# Nanobody substitutions at the interface with Ivy

The target is inhibitor of vertebrate lysozyme (Ivy) from the Cyanobacteriota/Melainabacteria group.

Target sequence, possibly a single domain: MKTIKAFAVLGLLSILNACSGSAVAAENYPFEIKKANRAALRTYQKIVPATYMAMPWIYTLEGTSPPMSITKFKGKDFYYGSVCMPHNCGGNTVIFLIAKDASSAYGLLCSDSLTKGKEVEFGAHDDAAKKLMEKQLAN

Starting nanobody, numbered sequentially rather than by an antibody scheme: QVQLVESGGALVQPGGSLRLSCAASGFTDNDLPLRWYRQAPGKEREWVAGMYAPTGYKSYEDSVKGRFTISRDDARNTVYLQMNSLKPEDTAVYYCNVFDDDDYWGQGTQVTVSS

The two are predicted to dock like this:
């Protein structure tokens, strides 16, 4: 009977190769999009209003954030998440939907200091996108 | 080649003032956002201020609002950070940054606020 030993050897080699194989740039947090999927970030950056382009937490999504998720939206995979202003997260949040294939992006900014607590959409209006992004504000 | 060079860092007393400079060269487009960051010992690098020259919009991290002013000399392609009412917690290495498909950083300039 020789049925189990072969799997253990192959499993070990596969694990070692996977562990020592190529490291893919992480995509768990919004700030990682810049390195992992530059084309997708660039699509988002094109819809950011000029007023906010010098603010890394808005323009490059480099701020305080929970992990983002991948969601299906309009039949495609989107990065879906939020970033808040470092050291002032209460009332200062941008929410994003960014297509992983870089085809489209949406943003929603709500900031006490920048928008006086009003919602400001980035890019073309889309009711479904806006509603999805507003869910992140409630949380 | 793209270069960013910070200067003007010094030792100053609390309440003092200092002006940092960032000279940029080798960029094909001078209409990119320019930012100041700082890194205190044992801390992560943090954003301090930024501007987008074509519109003149400026932005500041809350702890420096009213004390720091970012400005640009278009003729010299140089961005300044005027730092007033300096506090010990402003002690850090200050970096300028431009993002143009990748981050470009200078080598930094040390600011020390201590009596």
């Amino acid at each position: 009977m020789k049925t189990i030993k072969a799997f253990a050897v192959l499993g070990l080699l596969s694990i070692l190769n996977a562990c020592s194989g190529s490291a893919v740039a992480a995509e768990n947090y919004p700030f990682e999009i810049k390195k992992a999927n530059r084309a997708a970030l660039r699509t988002y950056q094109k819809i950011v209003p000029a007023t906010y382009m010098a603010m890394p937490w808005i323009y490059t999504l480099e701020g305080t954030s929970p992990p983002m998720s991948i969601t299906k939206f309009k039949g495609k995979d989107f990065y879906y998440g939020s970033v808040c202003m470092p050291h002032n997260c209460g009332g200062n949040t941008v929410i994003f939907l960014i297509a992983k294939d870089a085809s489209s992006a949406y943003g929603l900014l709500c900031s006490d200091s920048l928008t006086k607590g009003k919602e400001v959409e980035f890019g073309a209006h889309d009711d479904a996108a806006k509603k999805l992004m507003e869910k992140q504000l409630a949380n | 080649q793209v270069q960013l060079v910070e200067s003007g860092g010094a030792l100053v007393q609390p309440g003092g003032s200092l002006r940092l400079s960032c000279a940029a060269s080798g960029f094909t487009d001078n209409d990119l956002p320019l930012r100041w960051y700082r890194q205190a010992p044992g801390k992560e690098r943090e954003w301090v201020a930024g501007m987008y020259a074509p519109t003149g919009y400026k932005s500041y991290e809350d702890s420096v609002k009213g004390r720091f002013t970012i400005s640009r000399d278009d003729a010299r392609n140089t961005v300044y950070l005027q730092m007033n009412s300096l506090k010990p917690e402003d002690t850090a290495v200050y970096y300028c940054n431009v993002f143009d498909d990748d981050d470009y950083w200078g080598q930094g300039t040390q600011v020390t606020v201590s009596s």

All structures and effects on binding are computed, and none has been tested by experiment.

## The CDR loops and the target surface from Lys34 to Glu62

Step 1 changes binder alanine 53 to valine in CDR2 and phenylalanine 99 to leucine in CDR3, and is predicted to be severely damaging. Ala53 has no stable target contact, whereas Phe99 rests against target Lys34 and Thr60. The variant cannot be placed reliably on Ivy, so its contacts are unknown. Loss of the aromatic ring may matter, but the substitutions are not separated here. The starting design remains the incumbent, the best design so far.

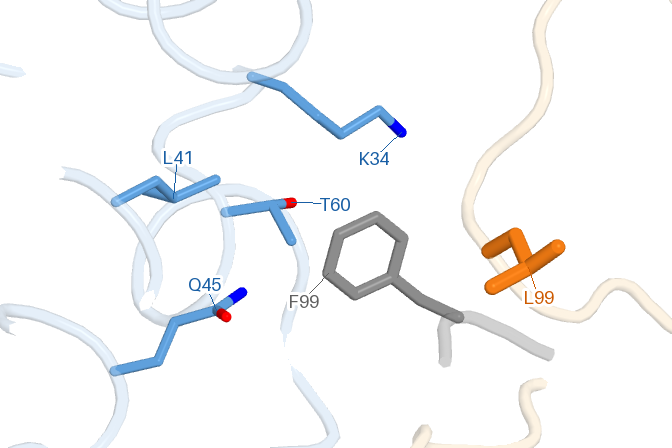
Phenylalanine 99 to leucine, with the old side chain in gray, the new one in orange, and target Lys34, Leu41, Gln45 and Thr60 in blue. The close-ups each come from a single predicted structure, whose polar contacts are dashed; only those that persist from model to model count as bonds in the text.

Step 2, proline 33 to leucine in CDR1 with serine 59 to aspartate in CDR2, is computed to be strongly unfavorable. In the incumbent, Pro33 sits against target Met53, Ala54 and Tyr59, and Ser59 against target Met55. No dependable binding mode emerges for the variant. Leucine may crowd its site, and aspartate would bring a charge beside a nonpolar side chain.

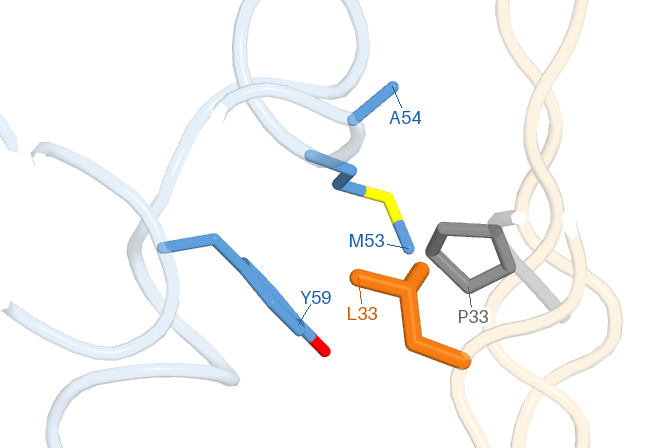
Proline 33 to leucine, beside target Met53, Ala54 and Tyr59.

In step 3, arginine 35 to methionine in CDR1 and aspartate 103 to glutamate in CDR3 are together predicted to be highly damaging. Binder Arg35 lies against target Pro56, while Asp103 forms a salt bridge with target Lys34 near the like-charged target Glu62. Methionine removes a charged group and glutamate extends one farther out. Either could disturb the fit, but the modeled complex is too uncertain to show which.

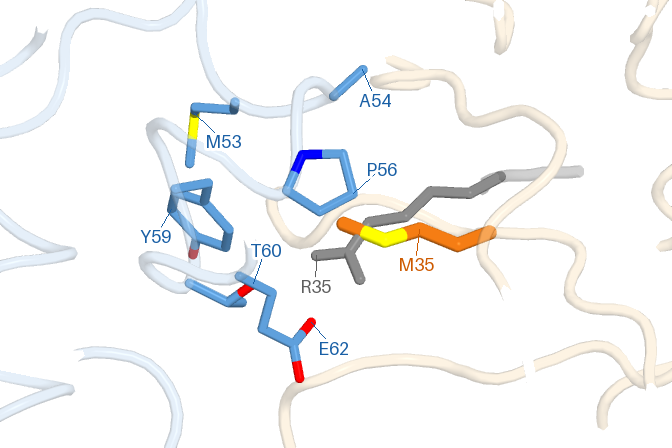
Arginine 35 to methionine, with target residues including Met53, Pro56 and Glu62.

Step 4 combines proline 33 to tyrosine with aspartate 101 to glutamine in CDR3, and the computed result is very unfavorable. Binder Asp101 makes a salt bridge with target Arg42 and, through its backbone, a hydrogen bond to target Arg38. Glutamine cannot preserve the charge pair, and tyrosine needs much more room than proline. Both explanations are inferences, since the variant's position is unresolved.

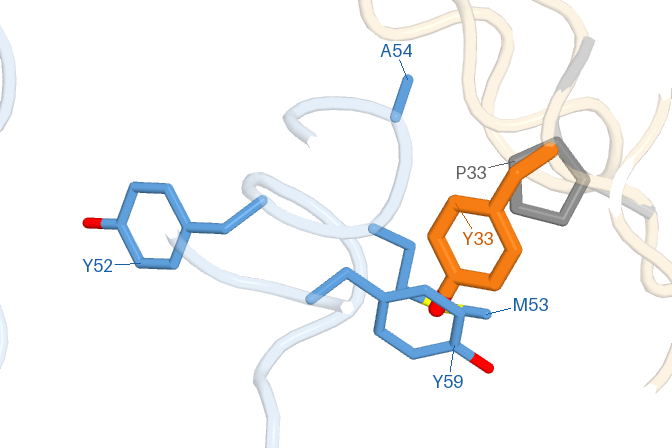
Proline 33 to tyrosine, overlaid on the incumbent's pose near target Tyr52, Met53, Ala54 and Tyr59.

Step 5 alters CDR2 through glycine 50 to tyrosine and tyrosine 57 to lysine, a pair predicted to be severely damaging. Binder Gly50 only grazes target Ala54, and the Tyr57 ring covers target Ala50 and Thr51. The variant has no trustworthy placement. It may suffer from bulk where there was no side chain, or from exchanging a flat packing surface for a flexible, charged one.

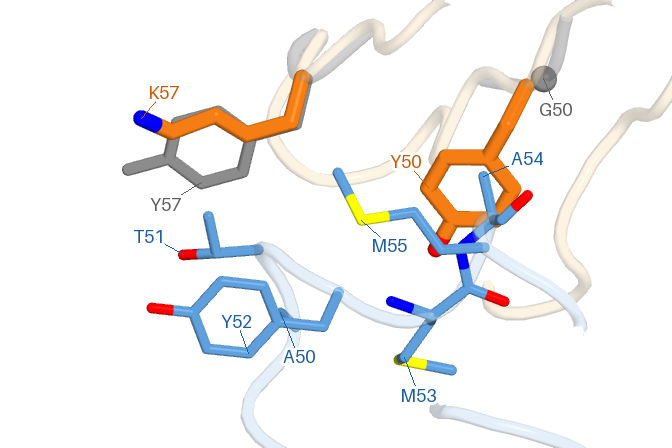
Glycine 50 to tyrosine and tyrosine 57 to lysine, overlaid on the incumbent's pose beside target Ala50 through Met55.

Step 6, proline 33 to phenylalanine with aspartate 101 to glutamate, is computed to be strongly unfavorable. Again no reliable complex results. Glutamate keeps the charge that pairs with target Arg42, so charge loss cannot be the cause. Its longer reach, or a large ring pressed toward target Met53, Ala54 and Tyr59, is more plausible.

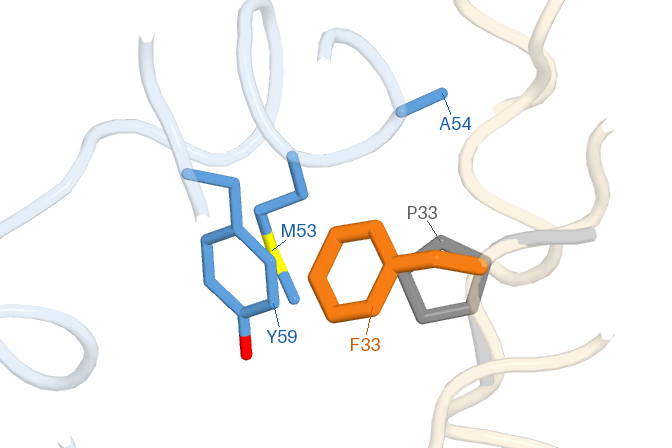
Proline 33 to phenylalanine, overlaid on the incumbent's pose with target Met53, Ala54 and Tyr59.

Step 7 pairs proline 33 to alanine with phenylalanine 99 to tyrosine and is predicted to be advantageous. Ala33 gives up proline's packing and only brushes target Met53 and Ala54. Tyr99 leaves target Lys34, stays against Thr60, takes over the contact with Tyr59 and gains a hydrogen bond to Gln45. Elsewhere, binder Asp102 forms a salt bridge with target Arg38. A ring with a polar tip appears to suit this site, although neither substitution can be credited alone. Both enter the new incumbent.

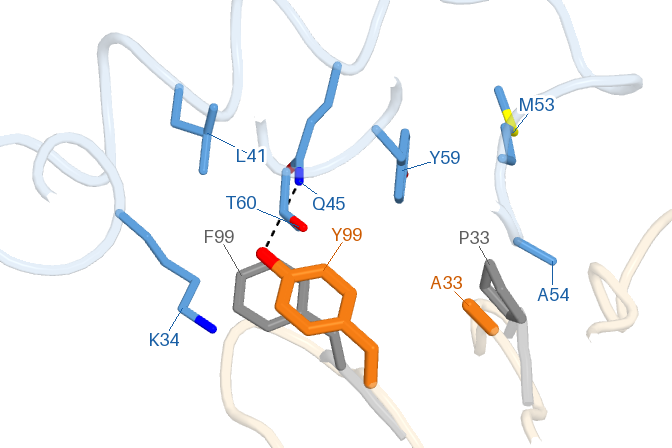
Phenylalanine 99 to tyrosine and proline 33 to alanine, with target residues including Gln45, Met53, Ala54, Tyr59 and Thr60.

## CDR3 and the neighboring target helices

In step 8, tyrosine 99 to valine with aspartate 101 to asparagine is predicted to be highly damaging. Valine lacks both the hydroxyl that can bond to target Gln45 and the ring that meets target Tyr59 and Thr60. Asparagine resembles aspartate in shape but cannot form its salt bridge with target Arg42. With no credible model of the complex, the two losses cannot be weighed separately.

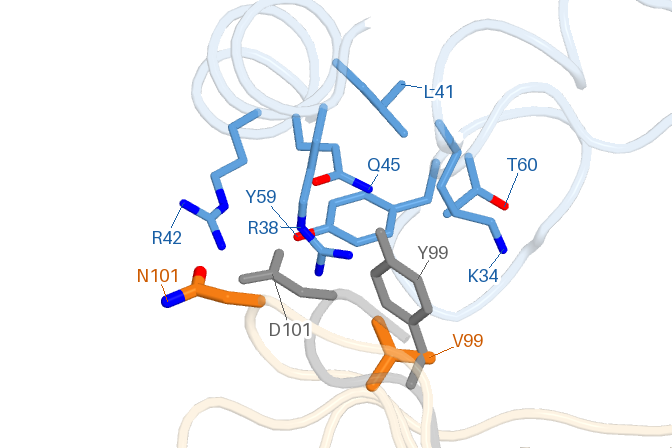
Tyrosine 99 to valine and aspartate 101 to asparagine, with target residues including Arg38, Arg42, Gln45 and Tyr59.

Step 9 changes tyrosine 52 to asparagine in CDR2 and aspartate 103 to asparagine, with a very unfavorable computed outcome. Binder Tyr52 leans on target Met53, and Asp103 pairs with target Lys34. Neutralizing Asp103 should ease any repulsion from target Glu62, but the loss of the salt bridge, the aromatic packing or both presumably outweighs that relief. The variant's own contacts are undetermined.

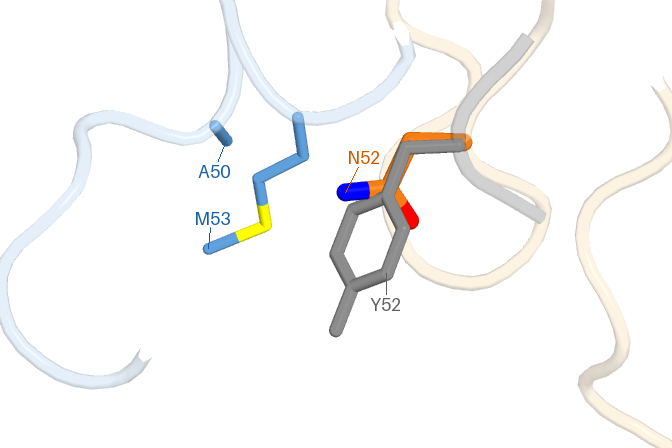
Binder tyrosine 52 to asparagine, overlaid on the incumbent's pose near target Ala50 and Met53.

Step 10, tyrosine 99 to aspartate alone, is predicted to be severely damaging. The nanobody no longer adopts a well-defined position, and here the effect belongs to a single residue. A short, charged side chain probably cannot replace the ring against target Tyr59 and Thr60, and it would be costly to shield from water.

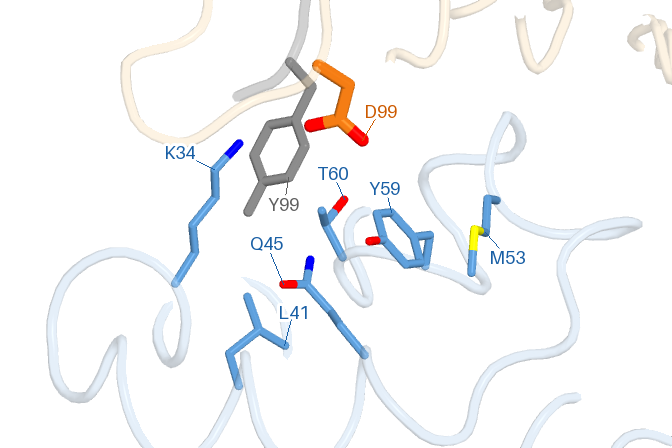
Tyrosine 99 to aspartate, with target residues including Gln45, Met53, Tyr59 and Thr60.

Tyrosine 99 to glutamine, in step 11, is also computed to be strongly unfavorable. Glutamine is neutral and could in principle hydrogen bond with target Gln45, yet it yields no convincing binding mode. Polarity without the broad ring therefore seems insufficient.

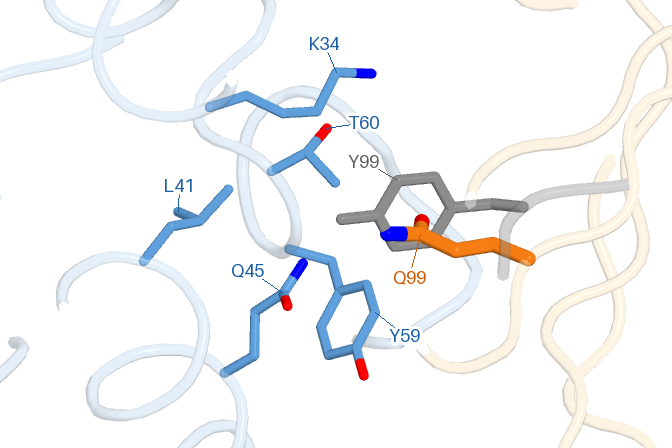
Tyrosine 99 to glutamine, among target Lys34, Leu41, Gln45, Tyr59 and Thr60.

Step 12 changes aspartate 100 to threonine in CDR3 and is predicted to be highly advantageous. Asp100 has no persistent target contact, and Thr100 only skims target Met53, so direct contact hardly explains the size of the gain. In CDR1, however, Ala33 now packs against target Met53 and Ala54, and Arg35 hydrogen bonds to the Met53 backbone. Removing a charge from a run of aspartates may let the loops settle closer to this nonpolar patch. The incumbent now carries Thr100.

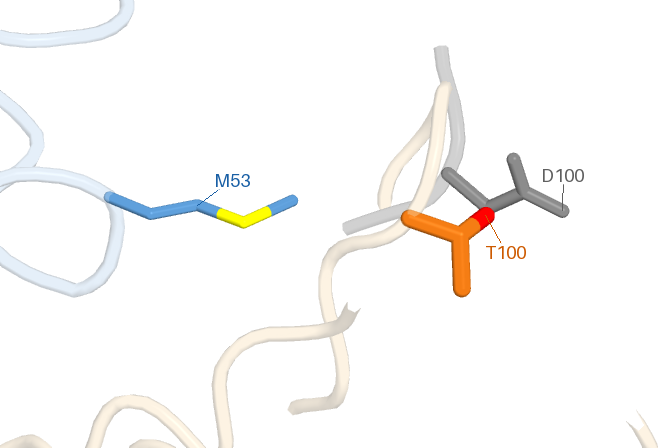
Aspartate 100 to threonine, beside target Met53.

In step 13, tyrosine 99 to leucine is computed to be very unfavorable. Tyr99 at this stage hydrogen bonds to target Arg38 and Gln45 and lies against Met53, Tyr59 and Thr60, whereas the leucine variant cannot be positioned with confidence. Taken with aspartate and glutamine, this suggests that the site needs tyrosine's combination of reach, flat surface and polar tip.

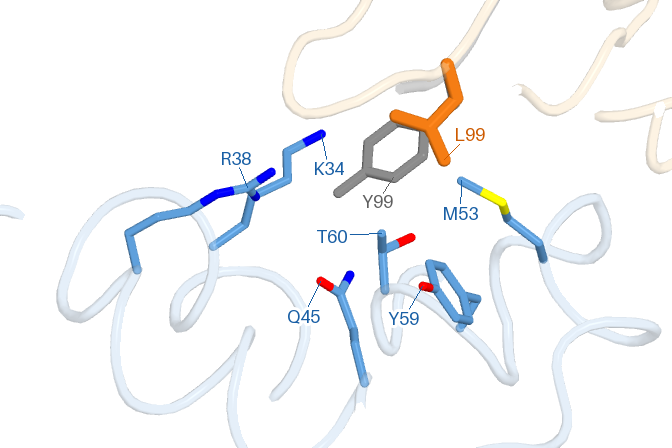
Tyrosine 99 to leucine, overlaid on the incumbent's pose with target residues including Arg38, Gln45, Tyr59 and Thr60.

## CDR1, CDR2 and the target segment from Met53 to Pro56

Step 14 returns alanine 33 to proline and changes arginine 35 to tryptophan, a combination predicted to be severely damaging. Pro33 contacts target Met53 and Tyr59, where alanine contacted Met53 and Ala54. Trp35 packs against target Pro56 and Tyr59 and bonds to the backbone of Ala54 instead of Met53. Binder framework residue Trp47 loses its own hydrogen bond to Ala54. Although Tyr99 gains packing with target Gln45 and Asp103 is no longer close to target Glu62, the rearranged backbone bonds may cost more than these changes return. The incumbent stands.

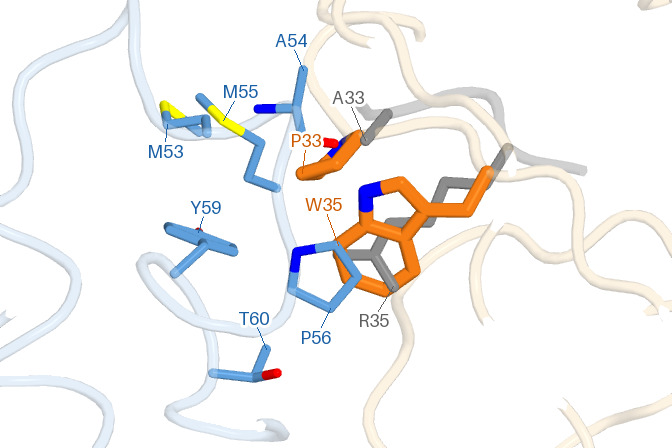
Arginine 35 to tryptophan and alanine 33 to proline, with target Met53 through Pro56, Tyr59 and Thr60.

Step 15, leucine 34 to tyrosine in CDR1 with serine 59 to alanine, is computed to be favorable. Leu34 has marginal contact with target Ala54, and Tyr34 has no lasting contact with Ivy. Ala59 rests on target Met55 just as serine did, while binder Ala33 loses its packing with target Ala54. The contacts do not explain the gain, though a methyl group may suit methionine better than a hydroxyl-bearing side chain does. Both substitutions are carried forward.

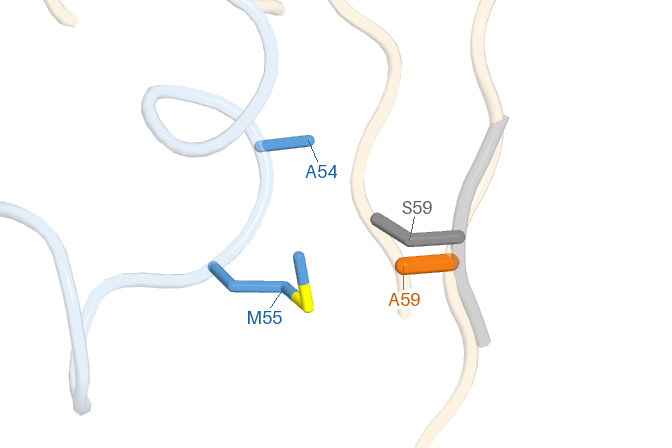
Serine 59 to alanine, beside target Ala54 and Met55.

Step 16 changes only arginine 35 to isoleucine and is predicted to be highly damaging. Arg35 both packs against target Pro56 and donates a hydrogen bond to the target Met53 backbone. The shorter, branched isoleucine side chain has no donor, which may be why no reliable arrangement is found.

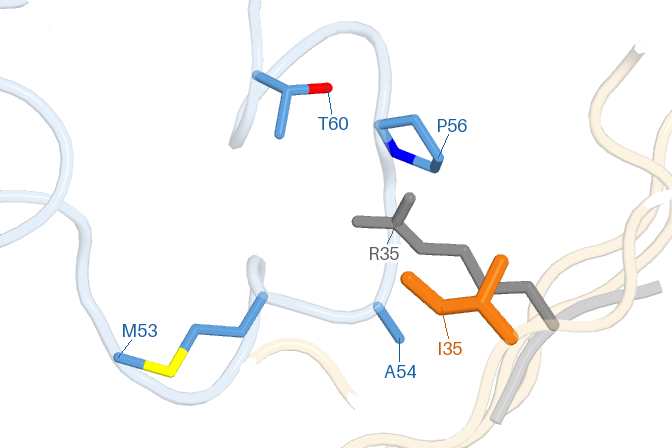
Arginine 35 to isoleucine, with target Met53, Ala54, Pro56 and Thr60.

In step 17, leucine 32 to methionine in CDR1 with arginine 35 to methionine is computed to be strongly unfavorable. Met32 loses leucine's faint contact with target Met53. Met35 packs against target Ala54 and Pro56 but lacks the bond to the Met53 backbone, and the nanobody shifts. Binder Tyr99 gains packing with target Gln45, but binder Ala33 and Tyr52 part from target Met53 and Thr51, respectively, and Trp47 loses its bond to target Ala54. Nonpolar packing at position 35 appears not to replace arginine, although Met32 may share the responsibility. Neither substitution is kept.

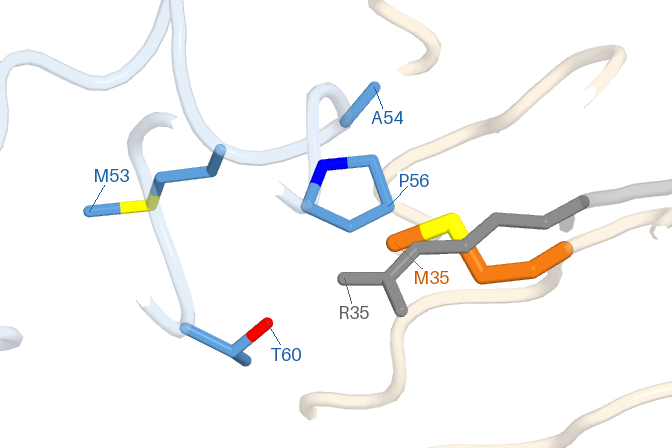
Arginine 35 to methionine, with target Met53, Ala54, Pro56 and Thr60.

## The interface as a whole

The best design is the incumbent from step 15, which is predicted to be far more favorable than the start. It carries proline 33 to alanine, leucine 34 to tyrosine, serine 59 to alanine, phenylalanine 99 to tyrosine and aspartate 100 to threonine.

Final sequence: QVQLVESGGALVQPGGSLRLSCAASGFTDNDLAYRWYRQAPGKEREWVAGMYAPTGYKAYEDSVKGRFTISRDDARNTVYLQMNSLKPEDTAVYYCNVYTDDDYWGQGTQVTVSS

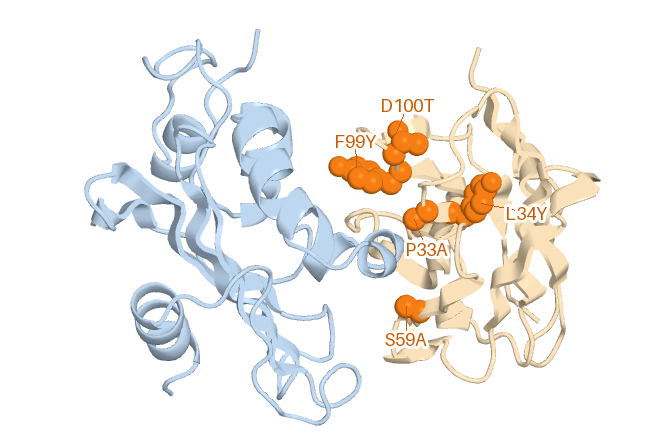
The whole final complex, with the target in pale blue, the binder in pale orange and side chains that differ from the start as orange spheres.

The predictions most clearly favor tyrosine at binder position 99, bonding to target Gln45 and packing against Met53, Tyr59 and Thr60, and arginine at 35, bonding to the target Met53 backbone beside Pro56. They also favor neutral threonine over aspartate at 100. Single substitutions support each of these preferences. Evidence for small side chains at 33 and 59, and for tyrosine at 34, comes only from paired changes.

Around this core, the modeled interface keeps binder Trp47, Tyr52 and Tyr57 against the target stretch from Ala50 to Pro56. Binder Asp102 and Asp103 pair with target Arg38 and Lys34, respectively, and the Asp101 backbone also bonds to Arg38. Framework Glu46 and Asp62 hydrogen bond to target His87 and Asn88. The predictions argue against removing the ring at 99 or placing a nonpolar side chain at 35. Less certainly, they disfavor bulk at 33 or 50, charge at 57 or 59, loss of the ring at 52, and changes to the aspartates at 101 and 103.